# Shaping a minibinder for DNA gyrase subunit A

The target is DNA gyrase subunit A from Microbacterium terrae, possibly just one domain of it.

Target sequence: MHERYVRGMDGRENALARRHIISAMLYAAEHQDELLRACATVEGDIASANAAIRKAFDVDVIQADAILTMQVRRFTPEAIQQLRVELSDVEAVLSP

The site is mostly helical and mixes nonpolar and charged side chains. Facing it is an 88-residue minibinder.

Starting binder: SNESSEERIERVIRKRIRAIIEALKKGDLKPPIAIVDENGEIVLEVPPSSPEELFSWLYLQKMKHPDNPEIVRLADEAMEILNELKAQ

Co-folded model of the target and the binder:
């Protein structure tokens, strides 16, 4: 009971940021062929890769960075399920 | 020096968060964030489009470096200052 309430505005702001990041990571992990296709078109540095991901997934620069930082081993079904559970948990915190 | 890529990335991120804290203390709600490559080089340095984007960037650094107590502490400090400024 108290742990939910103790968060207040700080807890909500944290949950909003967490949801923002995790939802983008999960979407990319669930659309691996689209992700690899976007990456394969990149000609240049990581700034160009960030732009390609932003365009392909309609995400912001932070979400694109999170996607580009994911290691390949995180695309296993078990790792994807962990992201899904984490998103569900944060959405429960944000529920009225 | 003999710094690993991971240590270099963490050093660059720590320095960026410190610069963000200094800017926030002066009332700047959108100081530039940094996107860092696997070698520790800053490849993008851009102002966030909103204070919420800055907050998310700070939170992301905690997710990426959970075992670095200084990054976690600095990110939390910056996020707290940002929330105080937004409440004004």
């Amino acid at each position: 009971m108290h742990e939910r309430y103790v968060r207040g505005m700080d807890g909500r702001e944290n949950a909003l940021a967490r949801r923002h990041i995790i939802s983008a990571m999960l979407y990319a992990a669930e659309h691996q062929d689209e992700l690899l296709r976007a990456c394969a078109t990149v000609e240049g540095d990581i700034a160009s890769a960030n732009a390609a991901i932003r365009k392909a997934f309609d995400v912001d620069v932070i979400q694109a960075d999170a996607i580009l930082t994911m290691q390949v081993r995180r695309f296993t079904p078990e790792a994807i399920q962990q992201l899904r559970v984490e998103l569900s948990d944060v959405e429960a915190v944000l529920s009225p | 020096s003999n710094e690993s890529s991971e240590e270099r990335i963490e050093r660059v991120i720590r320095k960026r968060i410190r610069a963000i804290i200094e800017a926030l203390k002066k009332g700047d709600l959108k100081p530039p964030i940094a996107i860092v490559d696997e070698n520790g080089e800053i490849v993008l340095e851009v102002p966030p489009s909103s204070p919420e984007e800055l907050f998310s960037w700070l939170y992301l650094q905690k997710m990426k470096h959970p075992d670095n107590p200084e990054i976690v502490r600095l990110a939390d400090e910056a996020m707290e200052i940002l929330n105080e400024l937004k409440a004004q």

All structures and effects here are computed rather than measured, resting on how a prediction rates each interface. Every mutation is made in the template, the best binder so far, and each variant is compared with it. Residues belong to the binder unless marked as the target's.

## Variant 1

What do W to Q at position 57 and K to E at position 86 do to affinity?

They sharply reduce predicted affinity. Q57 still meets target I62, though with less nonpolar surface. In helix 3, E86 loses the salt bridge that lysine makes with target E13. Either change could be responsible.

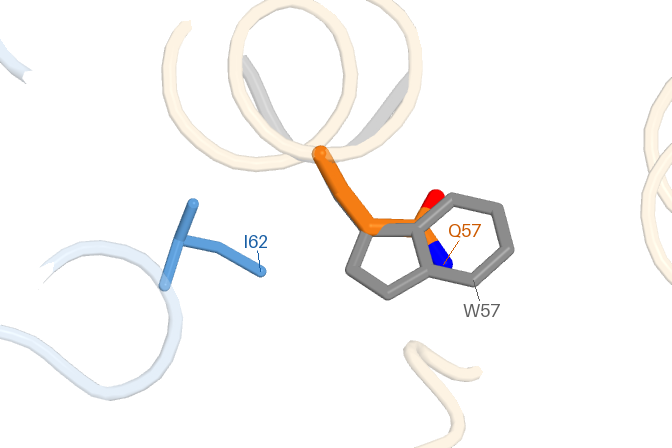
W to Q at position 57 beside target I62, with the old side chain gray, the new one orange and the target's residues blue. These views use one predicted model apiece and draw its polar contacts as dashes; the description keeps to bonds found in a majority of the models.

## Variant 2

Can you tell me whether E to Y at position 38, F to Q at 55, L to K at 60 and K to G at 86 improve or worsen binding?

They greatly worsen predicted binding, and no reliable pose emerges. In the template's helix 2, F55 lies against target E13, N14 and A17, and L60 against target I21, I62 and A66. Polar replacements probably spoil this packing, and glycine cannot keep K86's salt bridge.

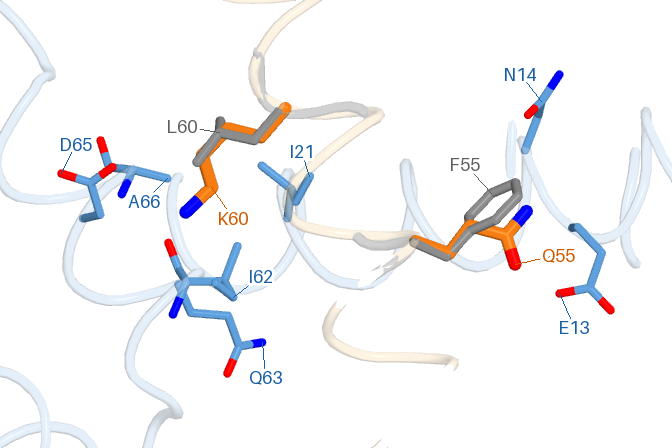
L to K at position 60 and F to Q at 55, laid onto the template's pose, near target E13, N14, I21, I62 and A66.

## Variant 3

Do I to Q at position 35, V to I at 43, E to Y at 53 and Y to Q at 59 strengthen binding?

No, modelled binding gets much weaker, and the binder's placement is uncertain. Glutamine may be a poor substitute for I35, which covers target V61 and D65, or for Y59, which rests on target A17 and I21 and hydrogen-bonds to target R18.

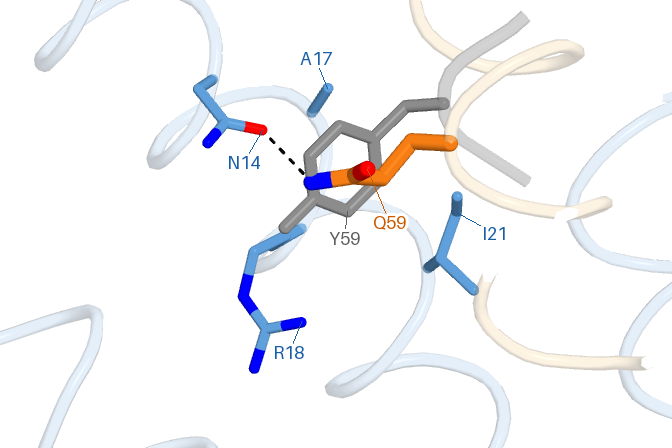
Y to Q at position 59, with target N14, A17, R18 and I21.

## Variant 4

What happens if we go with I to M at position 33, I to F at 35, W to L at 57 and Y to W at 59?

Computed binding gets far weaker, although all four still touch the target. W59 hydrogen-bonds to target N14 instead of R18, while L44 leaves target A47 and L60 leaves target I62. The larger rings may unsettle neighboring packing.

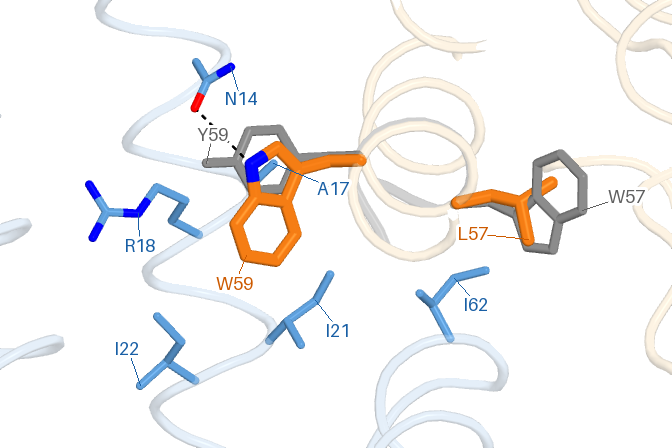
Y to W at position 59 and W to L at 57, with target N14, R18, I21, I22 and I62.

## Variant 5

Please excuse the basic question, but what do V to A at position 43 and S to V at 56 do to affinity?

They raise predicted affinity, and this variant becomes the template. Serine only grazes target A17, H20, I21 and I62, whereas valine nestles against them. A43, on strand 2, keeps its contact with target I46. Filling the largely nonpolar patch probably explains the gain, though neither mutation is tested alone.

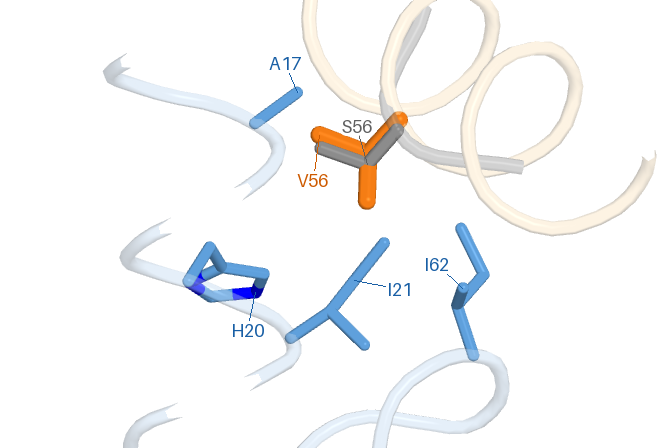
S to V at position 56, with target A17, H20, I21 and I62.

## Variant 6

Do I to R at position 35, L to K at 44, E to Q at 53 and F to M at 55 improve or worsen binding?

They worsen expected binding severely, leaving no dependable pose. In the template, I35 meets target V61 and D65, and L44 meets target A47 and N50. Burying charges at these strand positions may be costly, and F55's ring goes too.

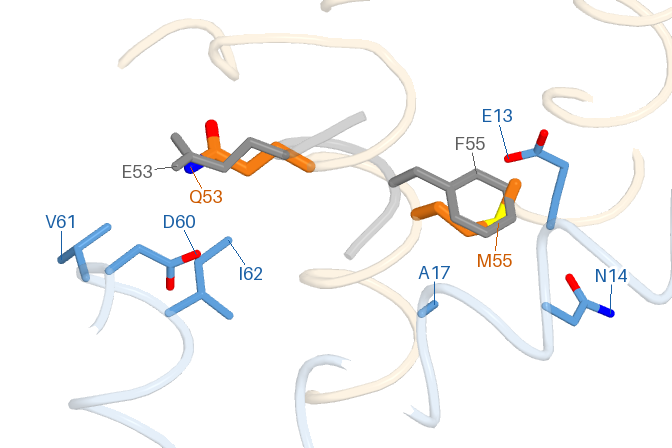
F to M at position 55 and E to Q at 53, with target E13, N14, A17, D60 and I62.

## Variant 7

Do A to D at position 43, V to T at 56, W to Y at 57 and L to R at 60 strengthen binding?

No, predicted binding weakens. D43 leaves target I46 and T56 loses target H20, while Y57 stays on target I62. R60 keeps leucine's partners, target I21, I62 and A66, but that nonpolar surface probably suits its charge poorly.

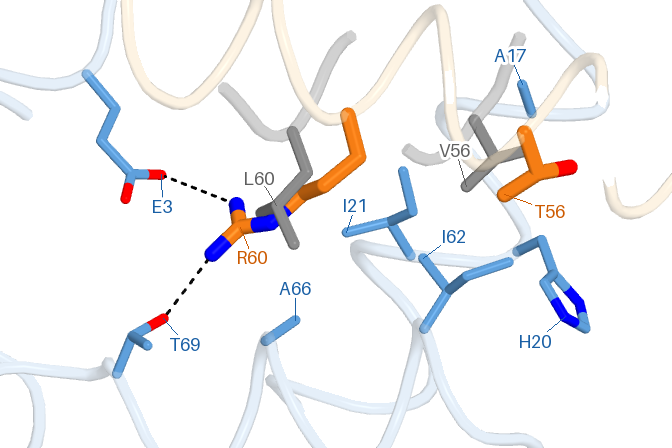
L to R at position 60 and V to T at 56, with target A17, H20, I21, I62 and A66.

## Variant 8

What happens with I to Q at position 33, E to W at 53, F to I at 55 and V to I at 56?

Modelled binding drops steeply, and the binder cannot be placed with confidence. The template's I33, E53 and V56 all touch target I62, so reshaping them together may spoil the fit there, but no single cause can be identified.

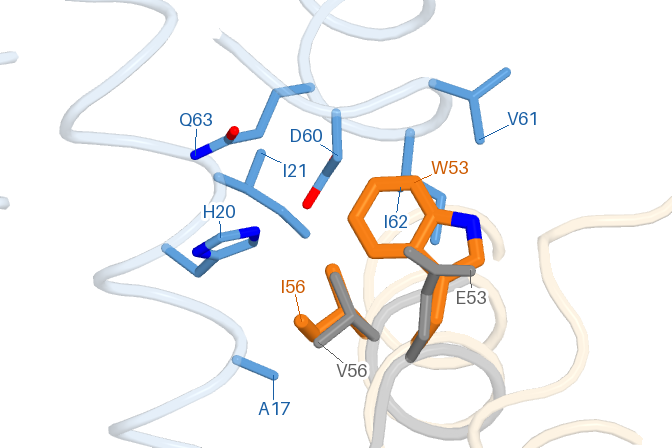
V to I at position 56 and E to W at 53, laid onto the template's pose, near target A17, H20, I21, D60 and I62.

## Variant 9

What do P to F at position 32, F to M at 55, M to S at 63 and K to L at 64 do to affinity?

They greatly reduce computed affinity, and the pose is unreliable. Leucine cannot reproduce K64's salt bridge with target D65, and serine is probably too short to replace M63 against target I21. Losing F55's ring may add to the cost.

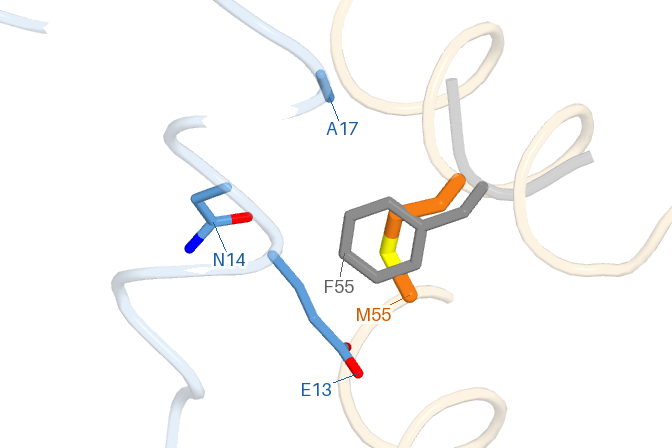
F to M at position 55, with target E13, N14 and A17.

## Variant 10

Can you tell me whether P to K at position 47, Y to E at 59, D to E at 76 and N to R at 83 improve or worsen binding?

They improve predicted binding, and all four enter the template. E59 forms a salt bridge with target R18, which tyrosine only leans on in the previous template. Where N83 hydrogen-bonds to target E13, the longer, positive R83 makes salt bridges with target D10 and E13 and a hydrogen bond to target N14. K47 and E76 make no lasting target contact, so charge pairing is the likelier explanation.

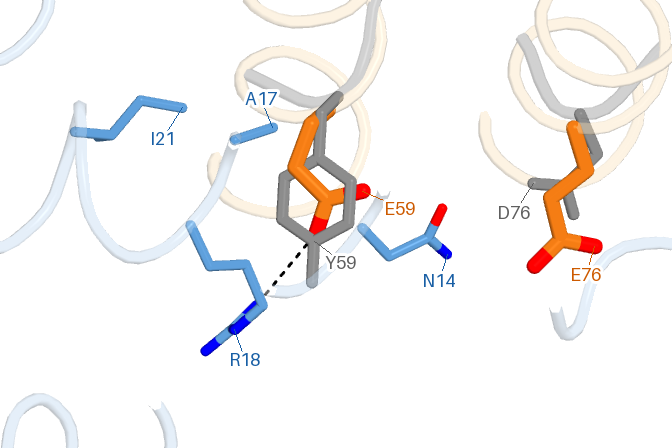
Y to E at position 59 and D to E at 76, with target N14, A17, R18 and I21.

## Variant 11

Do A to G at position 43 and F to Y at 55 strengthen binding?

No, expected binding is far weaker. G43 loses target I46, and Y55 hydrogen-bonds to target N14 but gives up target A17. I33 and I35 also lose their packing, perhaps because flexible glycine loosens the strands or the added hydroxyl shifts the binder.

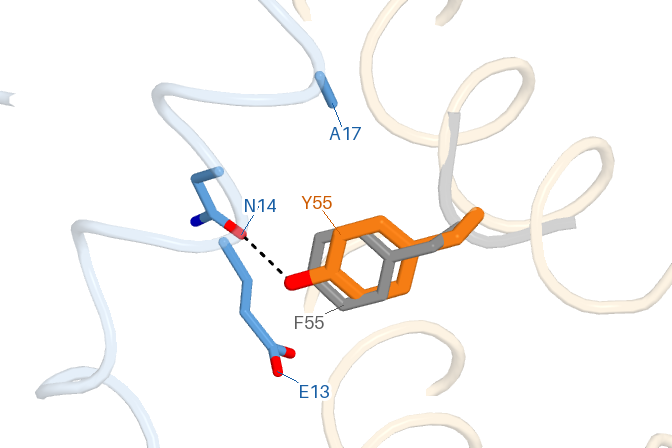
F to Y at position 55, with target E13, N14 and A17.

## Variant 12

What happens if we go with L to D at position 44 and F to E at 55?

Predicted binding falls sharply. D44 only brushes target A47, and E55 scarcely reaches target E13 and A17. Both trade nonpolar bulk for negative charge, and target E13 may repel E55.

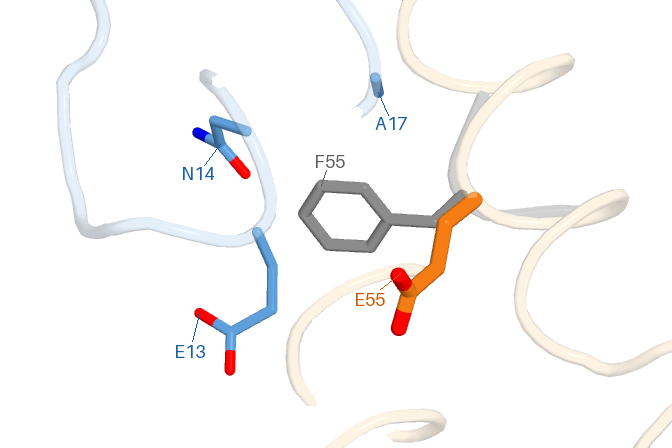
F to E at position 55, with target E13, N14 and A17.

## Variant 13

What do D to V at position 37 and F to M at 55 do to affinity?

They reduce modelled affinity. V37, in a loop, loses aspartate's contact with target I46. M55 leaves target N14 and A17 and just skims target E13, suggesting that a flexible nonpolar chain covers this surface less well than a flat ring.

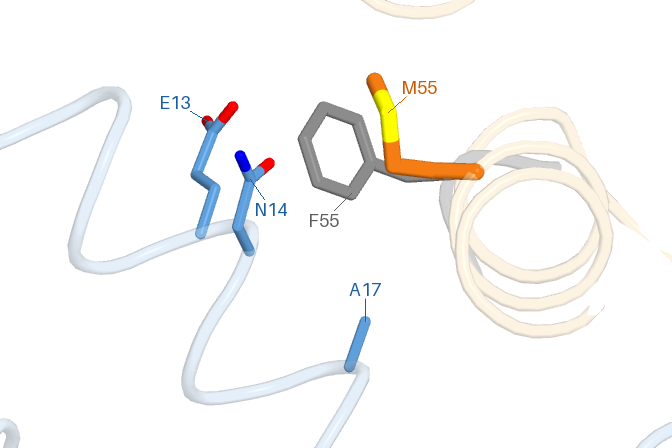
F to M at position 55, beside target E13, N14 and A17.

## Variant 14

Do I to V at position 35 and E to W at 59 improve or worsen binding?

They make computed binding much worse. The shorter V35 no longer reaches target V61. W59 still lies on target A17, R18 and I21 but cannot form the salt bridge. Its bulk may also displace helix 2, since V56 loses target I62 and L60 loses target I21 and I62.

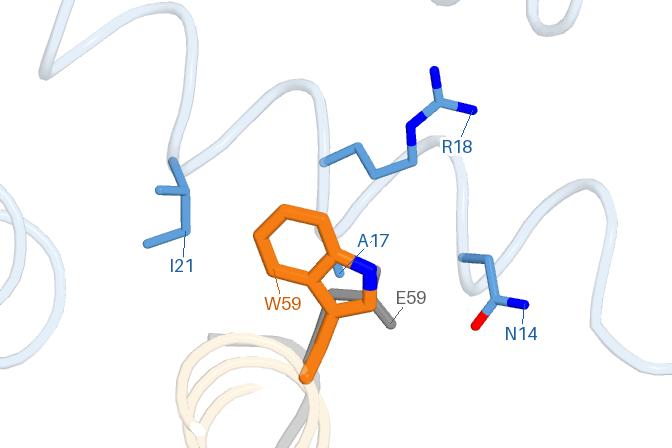
E to W at position 59, with target N14, A17, R18 and I21.

## Variant 15

Do A to L at position 43, E to D at 59, L to I at 60 and K to Y at 64 strengthen binding?

No, predicted binding is much weaker, and the binder sits differently. D59 keeps the salt bridge to target R18, but I60 leaves target I62 and A66. Y64 gives up the bridge to target D65 and lies against target M25, M70, R74 and L83. The shift makes individual effects hard to separate.

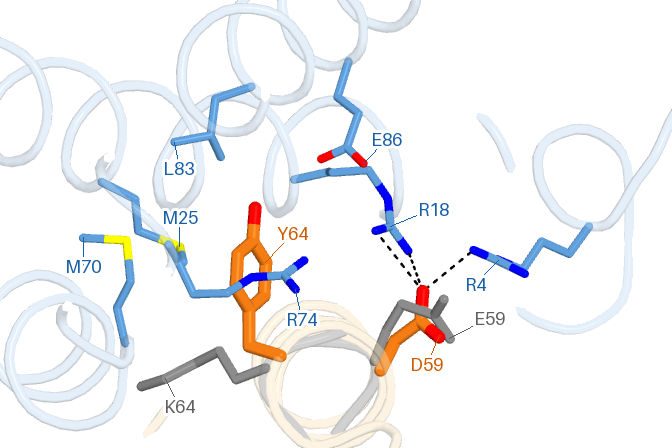
K to Y at position 64 and E to D at 59, with the template laid onto the new pose, near target R18, M25, M70, R74 and L83.

## Variant 16

What happens with A to F at position 43, L to Y at 44, L to F at 60 and E to A at 80?

Expected binding weakens greatly. F43 and F60 touch more of the target, but Y44 moves from target A47 and N50 to target V61, which I35 and V46 no longer reach. A80 stays clear of the target. The rings may crowd an already close fit.

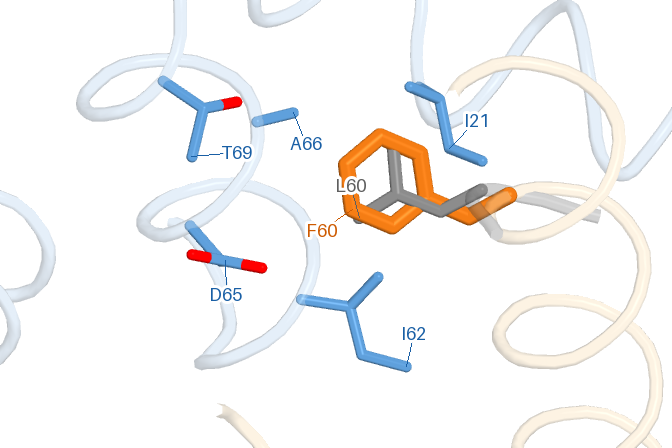
L to F at position 60, with target I21, I62, D65, A66 and T69.

## What does this target want from a binder?

The best design by predicted binding is variant 10, which carries A43 and V56 from variant 5 along with K47, E59, E76 and R83.

Final binder: SNESSEERIERVIRKRIRAIIEALKKGDLKPPIAIVDENGEIALEVKPSSPEELFVWLELQKMKHPDNPEIVRLAEEAMEILRELKAQ

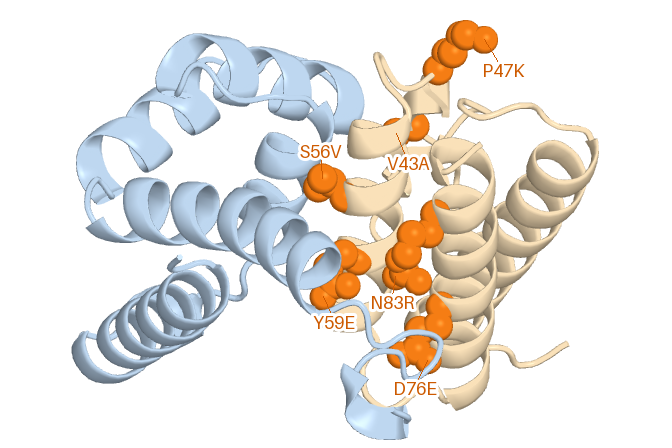
The whole final complex, with the target pale blue, the binder pale orange and side chains that differ from the start as orange spheres.

The predictions favor a nonpolar center on helix 2, with V56 and L60 against target I21 and I62, flanked by W57 and M63. Phenylalanine appears best suited to position 55, over target E13, N14 and A17. On the strands, aliphatic I33, I35, A43 and L44 cover target I62, V61, I46 and A47, respectively.

Around this center, they favor complementary charges: E59 for target R18, K64 for target D65, R83 for target D10 and E13, and K86 for target E13.

They disfavor charges at the nonpolar positions, added bulky rings in closely packed spots, and removal of the salt bridges. Because every variant combines mutations, each preference for a single position remains an inference.